Nanobody designs against a phytanoyl-CoA dioxygenase family protein

The starting design is a 126-residue nanobody that meets its target, a phytanoyl-CoA dioxygenase family protein from the FCB group, with all three CDR loops and a short stretch of framework. Every structure here, and every rise, fall or standstill in affinity, comes from computation rather than measurement. Residues are numbered sequentially along each chain, not by an antibody scheme.

Target sequence: MSNEDPSRFPELGYCLFRDGLSPAALEPYSTYVDEALAEGRPLGEMHAFVASWRSLCCHPKILRALEASLGTPELILFFSSAFVKQPHDAKRVDWHQDNTYWPAISGTDVVTVWVALDEVDEENSCMNVVPRSHAGYRELEMIPVEEEKGAMLGRRVEVTAEMSSSAVPMILKAGEFSIHDSHLVHGSAPNHSSRRRGGYTIRYGNALTTKVDLALHKYGDHEALPVYYVRGEGTGLHDGYVDVRALSGEW

Starting design: EVQLLESGGGLVQPGGSLRLSCAASGFEFDIFAMSWVRQAPGKGPEWVSGIDGMGFNMYYADSVQGRFTISRDNSKNTLYLQMNSLRAEDTAVYYCARSPWTFVGFGRKVDGFDSRGQGTLVTVSS

Here is the predicted structure of the unmutated complex.
């Protein structure tokens, strides 16, 4: 049974949120993604380069969900990207932890919000998570993938039969979202369906316990990638962060 | 030890195609964004294309957009560049370069890569 109680996030490492963005609120972002895909434009770090996407990352429903899940109002934002699997896309994302891929980011309460751009379920490659697999914030051993065809990653976390049997599908309607811990084991199967599977991933941290190595937190040809302070009373605000708390008032 | 070995260069006529490969070893390939950088004779290096660690997002310099396709196979630790509709101005030594980050974005500069290979020469000549 999937978890919708944010007070259980520390125990389970994930939570689903059904009170998400309305279809009207979602439409401009879905349109942007459609146009970008048709034109071959990238969908990375839009929070930093597109004001409307930065405003989305400051949506009150998302920020309140983060506060309820993490127990802190002090929030920073440091990555985002849209990940789209087209119909009949044979590519899979093997079991992994997100923290493996973020050398500039360390500390605790580092999380991903996954906003459904399309309705996602087991038919169209929804994410699956292994509850409690973030416990202890351990970096789990990675082994080479056995099946090369379709693999998006070259390595995977070796999961036990018990872990695999406990996996929970992240089923979301368009505009709903989930939160998962950076150490939570998760993955997604190929999209064998005729429905597109799009999600917008937004990476946040607790400004008081997440550490960002600003010398490594760079983008492309080593331009600085801002870290945005999106919620809080100023306690976690550092000189290296950009204060954008006013954006949540715009909703 | 990080090693990057480019191959696939050669002489090709304008309008032709080439596919470059970069074999990577000595590091966990799939956590690093990778780029192709080229250096034409007598000119400074120019960033050509980049791809994030998972291979979801690809980026291109304006001069190659629509003609070149970057890709990676993380199970084989290999980066690729498919070059179509080649022009004389594409003549350069092409280098595979590793970024210290998993993501690649806009504003492409050539410094700050922590590793690159010895390069492979592409000559486009009629």
């Amino acid at each position: 049974m999937s978890n919708e109680d944010p007070s259980r996030f520390p125990e389970l490492g994930y939570c689903l949120f059904r009170d998400g963005l309305s279809p009207a609120a979602l439409e401009p972002y879905s349109t942007y993604v459609d146009e970008a895909l048709a034109e071959g434009r990238p969908l990375g770090e839009m929070h930093a380069f597109v004001a409307s996407w930065r405003s989305l990352c400051c949506h009150p429903k998302i920020l309140r969900a983060l506060e309820a899940s993490l127990g802190t109002p002090e929030l920073i934002l440091f990555f985002s990207s849209a990940f789209v699997k087209q119909p009949h896309d044979a590519k899979r994302v093997d079991w992994h932890q997100d923290n493996t891929y973020w050398p500039a980011i360390s500390g605790t309460d580092v999380v991903t919000v996954w906003v459904a751009l399309d309705e996602v379920d087991e038919e169209n490659s929804c994410m699956n998570v292994v509850p409690r697999s973030h416990a202890g914030y351990r970096e789990l051993e990675m082994i080479p993938v056995e099946e090369e065809k379709g693999a998006m990653l070259g390595r995977r976390v070796e999961v036990t039969a018990e872990m695999s049997s406990s996996a929970v599908p992240m089923i979301l309607k368009a505009g709903e979202f989930s939160i998962h811990d950076s150490h939570l084991v998760h993955g997604s199967a190929p999209n064998h369906s005729s429905r597109r599977r799009g999600g917008y991933t937004i990476r946040y941290g607790n400004a008081l316990t997440t550490k960002v190595d600003l010398a490594l937190h760079k983008y492309g040809d080593h331009e600085a990638l801002p870290v945005y302070y999106v919620r809080g009373e100023g306690t976690g605000l550092h000189d290296g962060y950009v204060d954008v708390r006013a954006l949540s008032g715009e909703w | 030890e990080v090693q990057l070995l480019e191959s696939g260069g050669g002489l090709v006529q304008p309008g032709g195609s080439l596919r470059l490969s970069c074999a990577a070893s000595g590091f966990e390939f799939d956590i690093f964004a990778m780029s192709w950088v080229r250096q034409a004779p007598g000119k400074g290096p120019e960033w050509v294309s980049g791809i994030d660690g998972m291979g979801f997002n690809m980026y291109y310099a304006d001069s190659v957009q629509g003609r070149f396709t970057i890709s990676r196979d993380n199970s084989k630790n290999t980066l690729y560049l498919q070059m179509n509709s080649l022009r004389a101005e594409d003549t350069a030594v092409y280098y595979c370069a590793r970024s210290p980050w998993t993501f690649v974005g806009f504003g492409r500069k050539v410094d700050g890569f922590d590793s690159r290979g010895q390069g492979t020469l592409v000559t486009v000549s009629s």

In CDR1, Glu28 and Asp30 form salt bridges with target Arg155, and Ile31 rests against target Thr100 and Tyr101. CDR2 sets Met54 on target Leu153 and Phe56 against target Phe83 and Met152, while its Asn57 hydrogen-bonds to the target's Ser81 and Leu43 backbone. Framework Asn74 bonds to the backbone of target Met152. CDR3 spreads over the target's Phe49, Phe79, Tyr101 and the stretch from Lys218 to His222. Each design below is built on, and compared with, the best one so far, called the reference.

Changing binder aspartate 30 to tyrosine decreases predicted affinity. The aspartate pairs its charge with target Arg155 and accepts hydrogen bonds from the target backbone at Gly154 and Arg155. The variant cannot be placed reliably, so it is only an inference that a neutral ring fails to replace these interactions.

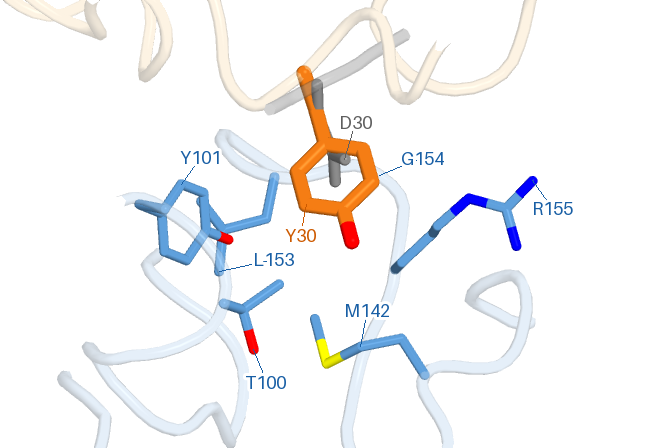
Binder aspartate 30 to tyrosine near target Tyr101, Gly154 and Arg155, with the old side chain gray, the new one orange and target residues blue. Only one of the repeated predictions is pictured each time, with dashes for its possible hydrogen bonds; the text follows the consensus of the predictions, so the two can differ.

With binder threonine 102 changed to arginine, predicted affinity decreases sharply. Threonine lies against target Tyr101 and hydrogen-bonds to its backbone. A long, charged side chain probably cannot keep that close fit, although the model gives no dependable position for it.

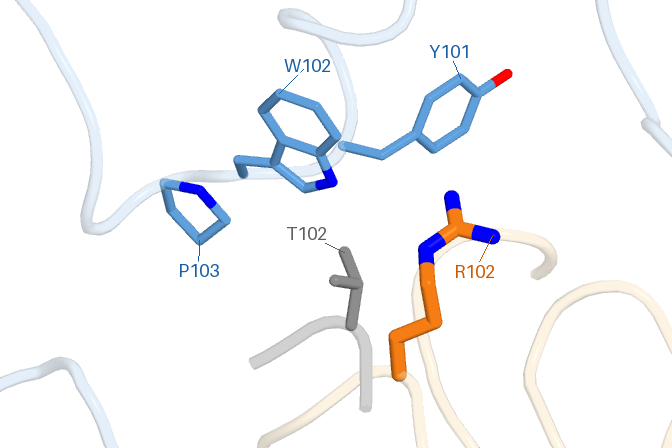
Binder threonine 102 to arginine, with target Tyr101, Trp102 and Pro103.

Binder glycine 105 to lysine brings a large decrease in predicted affinity. The glycine only grazes target Tyr219 and Gly220, and how the variant sits is uncertain. Lysine may crowd the interface or distort CDR3, but the contacts do not settle this.

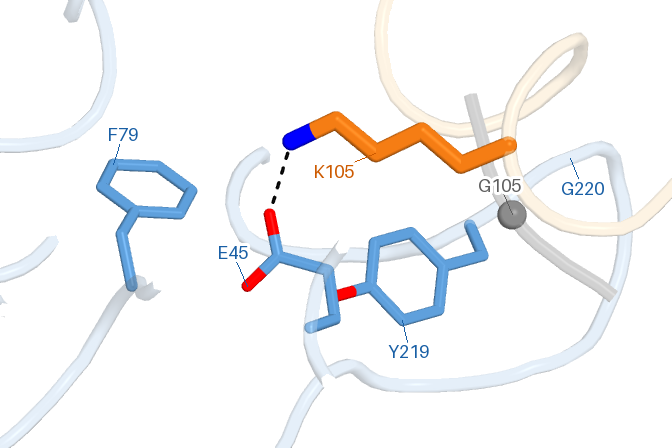
Binder glycine 105 to lysine, with target Glu45, Phe79, Tyr219 and Gly220.

Changing binder glycine 112 to aspartate increases predicted affinity, and this design becomes the reference. Glycine's backbone hydrogen bond to target His222 gives way to a faint contact with target Tyr219 and Gly220. That exchange does not explain the gain; an effect on loop shape is possible.

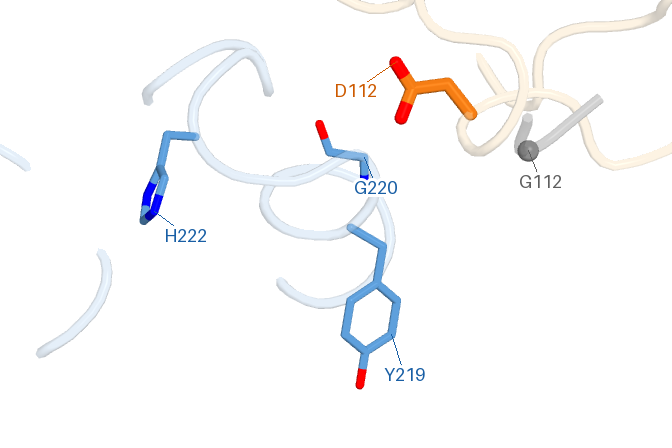
Binder glycine 112 to aspartate, with target Tyr219, Gly220 and His222.

When binder asparagine 57 is changed to valine, predicted affinity decreases steeply. In the reference, the asparagine hydrogen-bonds to target Ser81 and to the target backbone at Leu43 and Gly44. No trustworthy complex emerges for valine, whose side chain cannot form such bonds and would probably leave those polar groups without a partner.

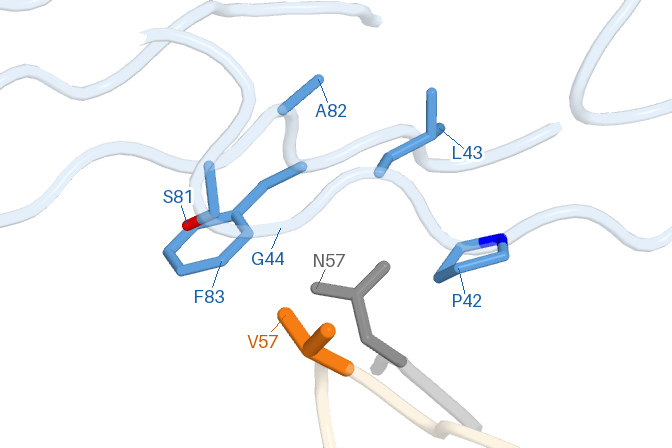
Binder asparagine 57 to valine, with target Leu43, Gly44 and Ser81.

Binder asparagine 57 to glutamine decreases predicted affinity. Glutamine keeps the bond to the target's Leu43 backbone but loses those to Gly44 and Ser81. Elsewhere, binder Trp101 trades contact with target Leu216 for a bond to the backbone of target Lys218. The milder loss than with valine suggests that an amide helps here, and that it fits best at asparagine's shorter reach.

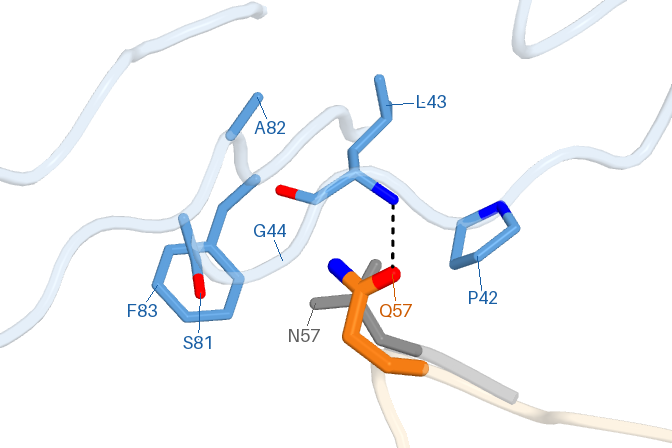
Binder asparagine 57 to glutamine, with target Leu43, Gly44 and Ser81.

Changing binder isoleucine 31 to phenylalanine greatly decreases predicted affinity. Isoleucine nestles against target Thr100 and Tyr101, where a broad, rigid ring may not fit. The variant's placement is too uncertain to confirm this.

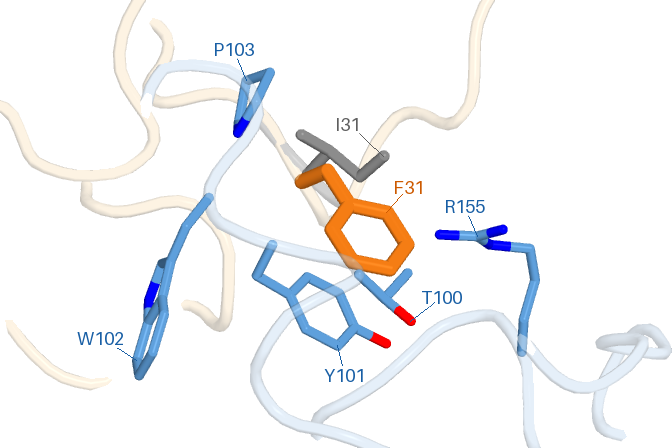
Binder isoleucine 31 to phenylalanine, overlaid on the earlier design's pose, with target Thr100 and Tyr101.

For binder threonine 102 to valine, predicted affinity decreases. Valine is nearly the same shape but has a methyl in place of the hydroxyl. It keeps neither the hydrogen bond to target Tyr101 nor any lasting target contact, which suggests that the hydroxyl holds this part of CDR3 in place. A new salt bridge between binder Lys76 and target Glu148 does not make up the difference.

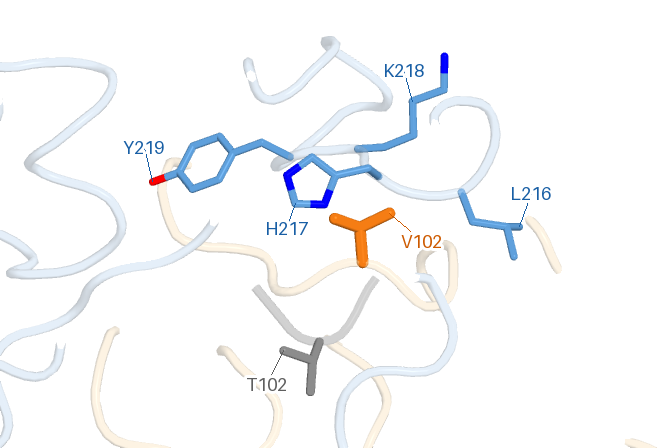
Binder threonine 102 to valine, with the old binder overlaid on the new pose and target Leu216 through Tyr219 drawn.

Two binder changes together, glycine 105 to alanine and glycine 107 to proline, increase predicted affinity, and both join Asp112 in the reference. Neither new residue stays in contact with the target, but their neighbours shift. Binder Val104 gains contact with target Glu45 and Tyr219, while binder Phe103 leaves target Glu45 and Phe79. Binder Asp30 also loses its bond to target Gly154. Replacing flexible glycines may steady a useful CDR3 shape, though neither change can be credited alone. Given the lysine result, position 105 may accept only small residues.

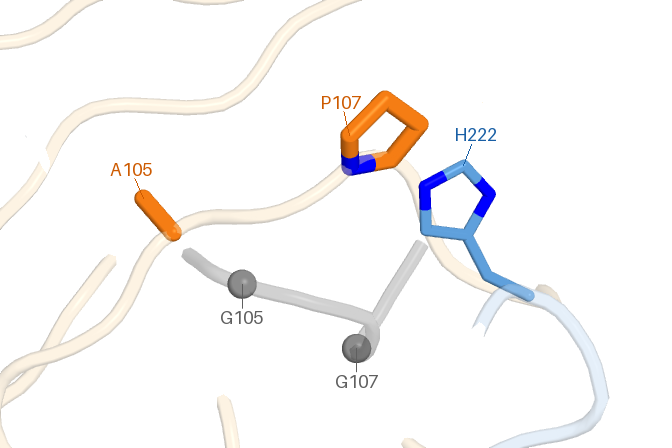
Binder glycine 105 to alanine and glycine 107 to proline, with the old binder overlaid on the new pose and target His222 drawn.

Pairing binder phenylalanine 56 to aspartate with phenylalanine 106 to tryptophan causes a large decrease in predicted affinity. In the reference, the first ring touches target Phe83 and Met152, and the second touches target Glu45, Phe49 and Tyr219. A charge against a nonpolar patch could be costly, as could a larger ring in CDR3. The variant has no reliable structure, and the two effects cannot be separated.

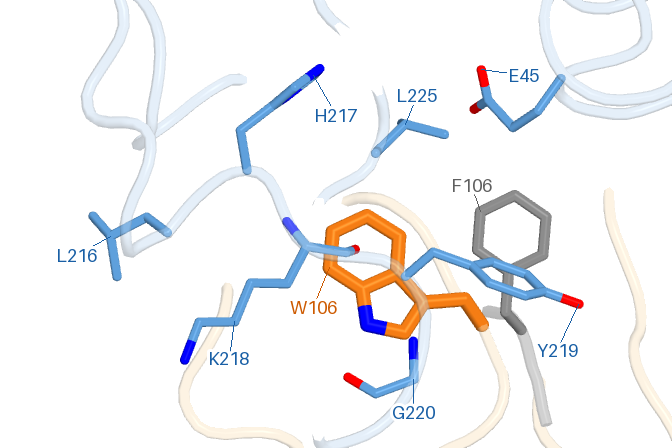
Binder phenylalanine 106 to tryptophan, with target Glu45, Tyr219 and Leu225.

With binder aspartate 30 changed to isoleucine, predicted affinity decreases sharply. Isoleucine finds nonpolar contact with target Tyr101 and Leu153 but gives up the salt bridge to target Arg155. The charge pair appears to be worth more than that packing.

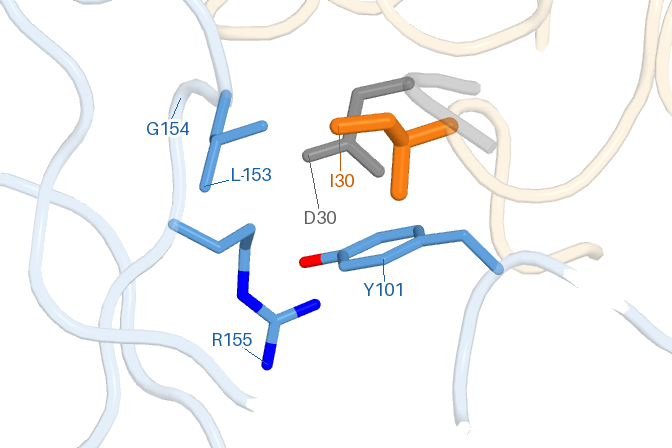
Binder aspartate 30 to isoleucine, with target Tyr101, Leu153 and Arg155.

Binder isoleucine 31 to tyrosine produces a large decrease in predicted affinity. Isoleucine leans on target Tyr101 in the reference, whereas the variant's position is unresolved. Phenylalanine and tyrosine fare alike, so the likely problem is the ring they share.

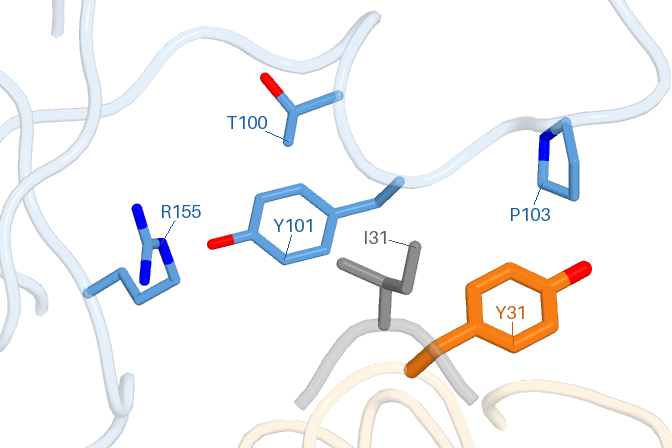
Binder isoleucine 31 to tyrosine, with target Thr100, Tyr101 and Pro103.

Changing binder aspartate 30 to tyrosine, now on the reference with the altered CDR3, again decreases predicted affinity. This time the ring can be located, lying against target Tyr101, Met142 and Arg155. The salt bridge is gone and binder Ile31 loses contact with target Tyr101, although binder Phe56 gains target Val93. Staying in touch with the arginine may be why tyrosine costs less than isoleucine.

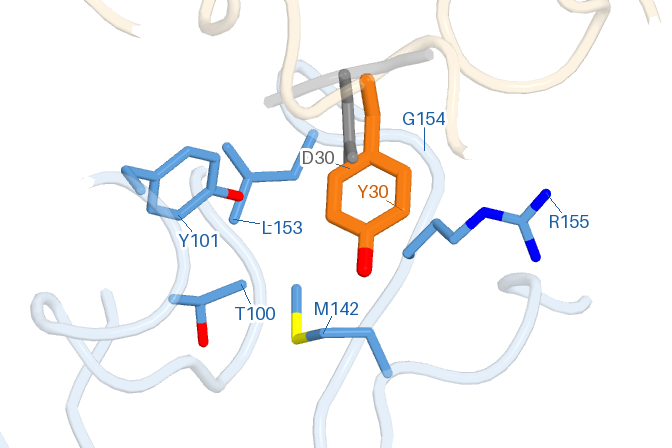
Binder aspartate 30 to tyrosine, with target Tyr101, Met142 and Arg155.

When binder phenylalanine 56 is changed to leucine, predicted affinity increases, and the design becomes the reference. Leucine keeps the contact with target Phe83 and lets go of target Met152. Meanwhile, binder Asp30 regains hydrogen bonds to the target backbone at Gly154 and Arg155. A smaller side chain that is still nonpolar may let the nanobody settle so that CDR1 fits better.

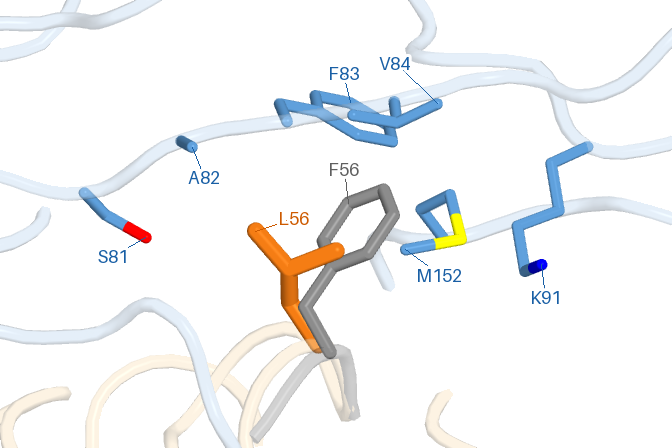
Binder phenylalanine 56 to leucine, with target Phe83, Lys91 and Met152.

Combining binder leucine 56 to glutamine with threonine 102 to arginine decreases predicted affinity. Glutamine touches target Phe83 and Met152. Arginine forms a salt bridge with target Glu45 and stays against target Trp102, but loses threonine's hold on target Tyr101 and Pro103. Binder Phe103 moves from target Tyr101 to Glu45, binder Asp30 loses its bond to the backbone of target Arg155, and binder Lys109 leaves target Asp221. The loss agrees with the other replacements of binder Thr102, though glutamine may share the blame.

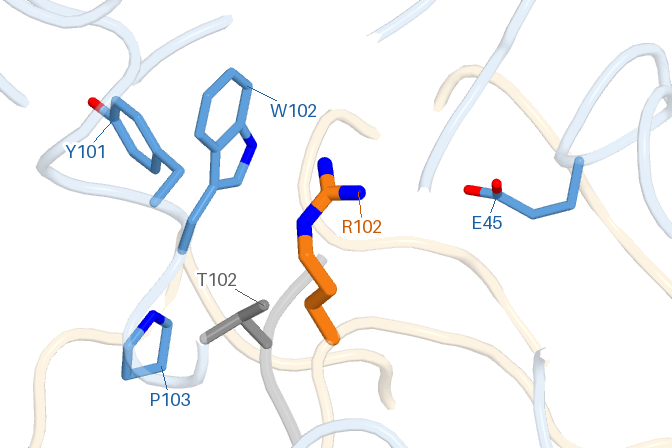
Binder threonine 102 to arginine, with target Glu45, Tyr101, Trp102 and Pro103.

Changing binder glutamate 28 to tyrosine and valine 104 to tyrosine leaves predicted affinity essentially unchanged, so neither is carried forward. Binder Tyr28 still touches target Arg155, without the salt bridge. Where valine meets target Glu45 and Phe79, binder Tyr104 meets target Phe79 and Trp102 and hydrogen-bonds to target Arg203. Binder Asp112 gains contact with target Tyr219, and binder Lys109 loses target Asp221. A gain may cancel a loss, or both changes may be neutral.

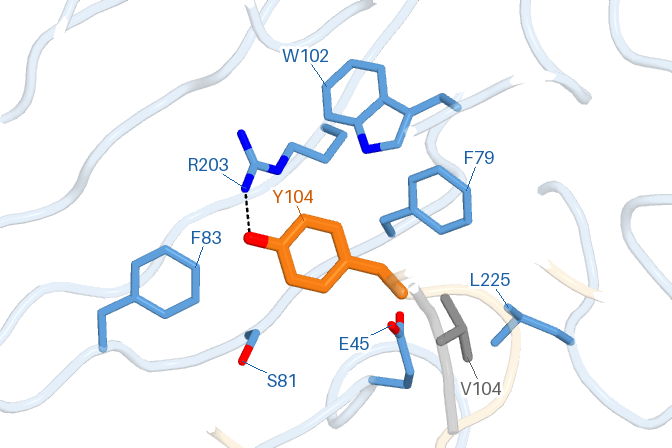
Binder valine 104 to tyrosine, with target Glu45, Phe79, Trp102 and Arg203.

The best design overall carries phenylalanine 56 to leucine, glycine 105 to alanine, glycine 107 to proline and glycine 112 to aspartate. Its predicted affinity is far above that of the start, and its interface is modelled with confidence.

Final design: EVQLLESGGGLVQPGGSLRLSCAASGFEFDIFAMSWVRQAPGKGPEWVSGIDGMGLNMYYADSVQGRFTISRDNSKNTLYLQMNSLRAEDTAVYYCARSPWTFVAFPRKVDDFDSRGQGTLVTVSS

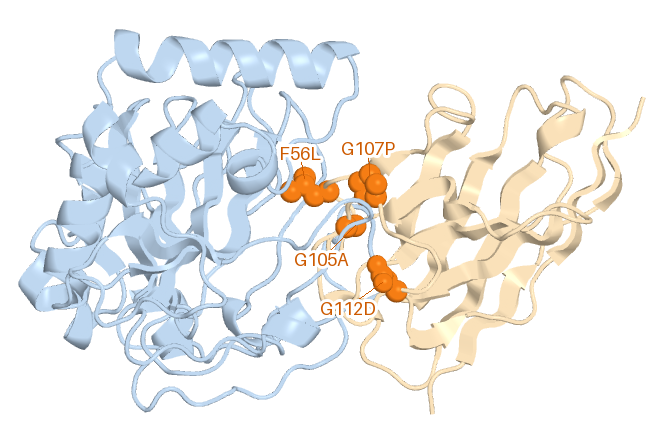
The whole final complex, with the target pale blue, the binder pale orange and the side chains that differ from the start as orange spheres.

Against this target, the predictions favor short polar side chains at three binder positions. Position 30 calls for aspartate, to meet the charge and backbone of target Arg155. Position 57 calls for asparagine, to reach the target's Ser81 and the backbone of its Leu43 and Gly44. Position 102 calls for threonine, to bond to the backbone of target Tyr101. Every design that replaces one of these lowers predicted affinity, even with a substitute as similar as glutamine for asparagine or valine for threonine.

Around them, the predictions favor medium-sized aliphatic side chains: binder Ile31 against target Tyr101, and binder Leu56 against target Phe83. Binder Trp101 and Phe106 provide aromatic contact around target Tyr219, though neither is varied alone. CDR3 fares better with fewer glycines, carrying Ala105 and Pro107 as a pair along with Asp112, probably for reasons of loop shape more than direct contact. The binder choices to avoid, by these predictions, are aromatic rings at 31, lysine at 105 and, less certainly because they appear only in paired changes, polar residues at 56 and tryptophan at 106.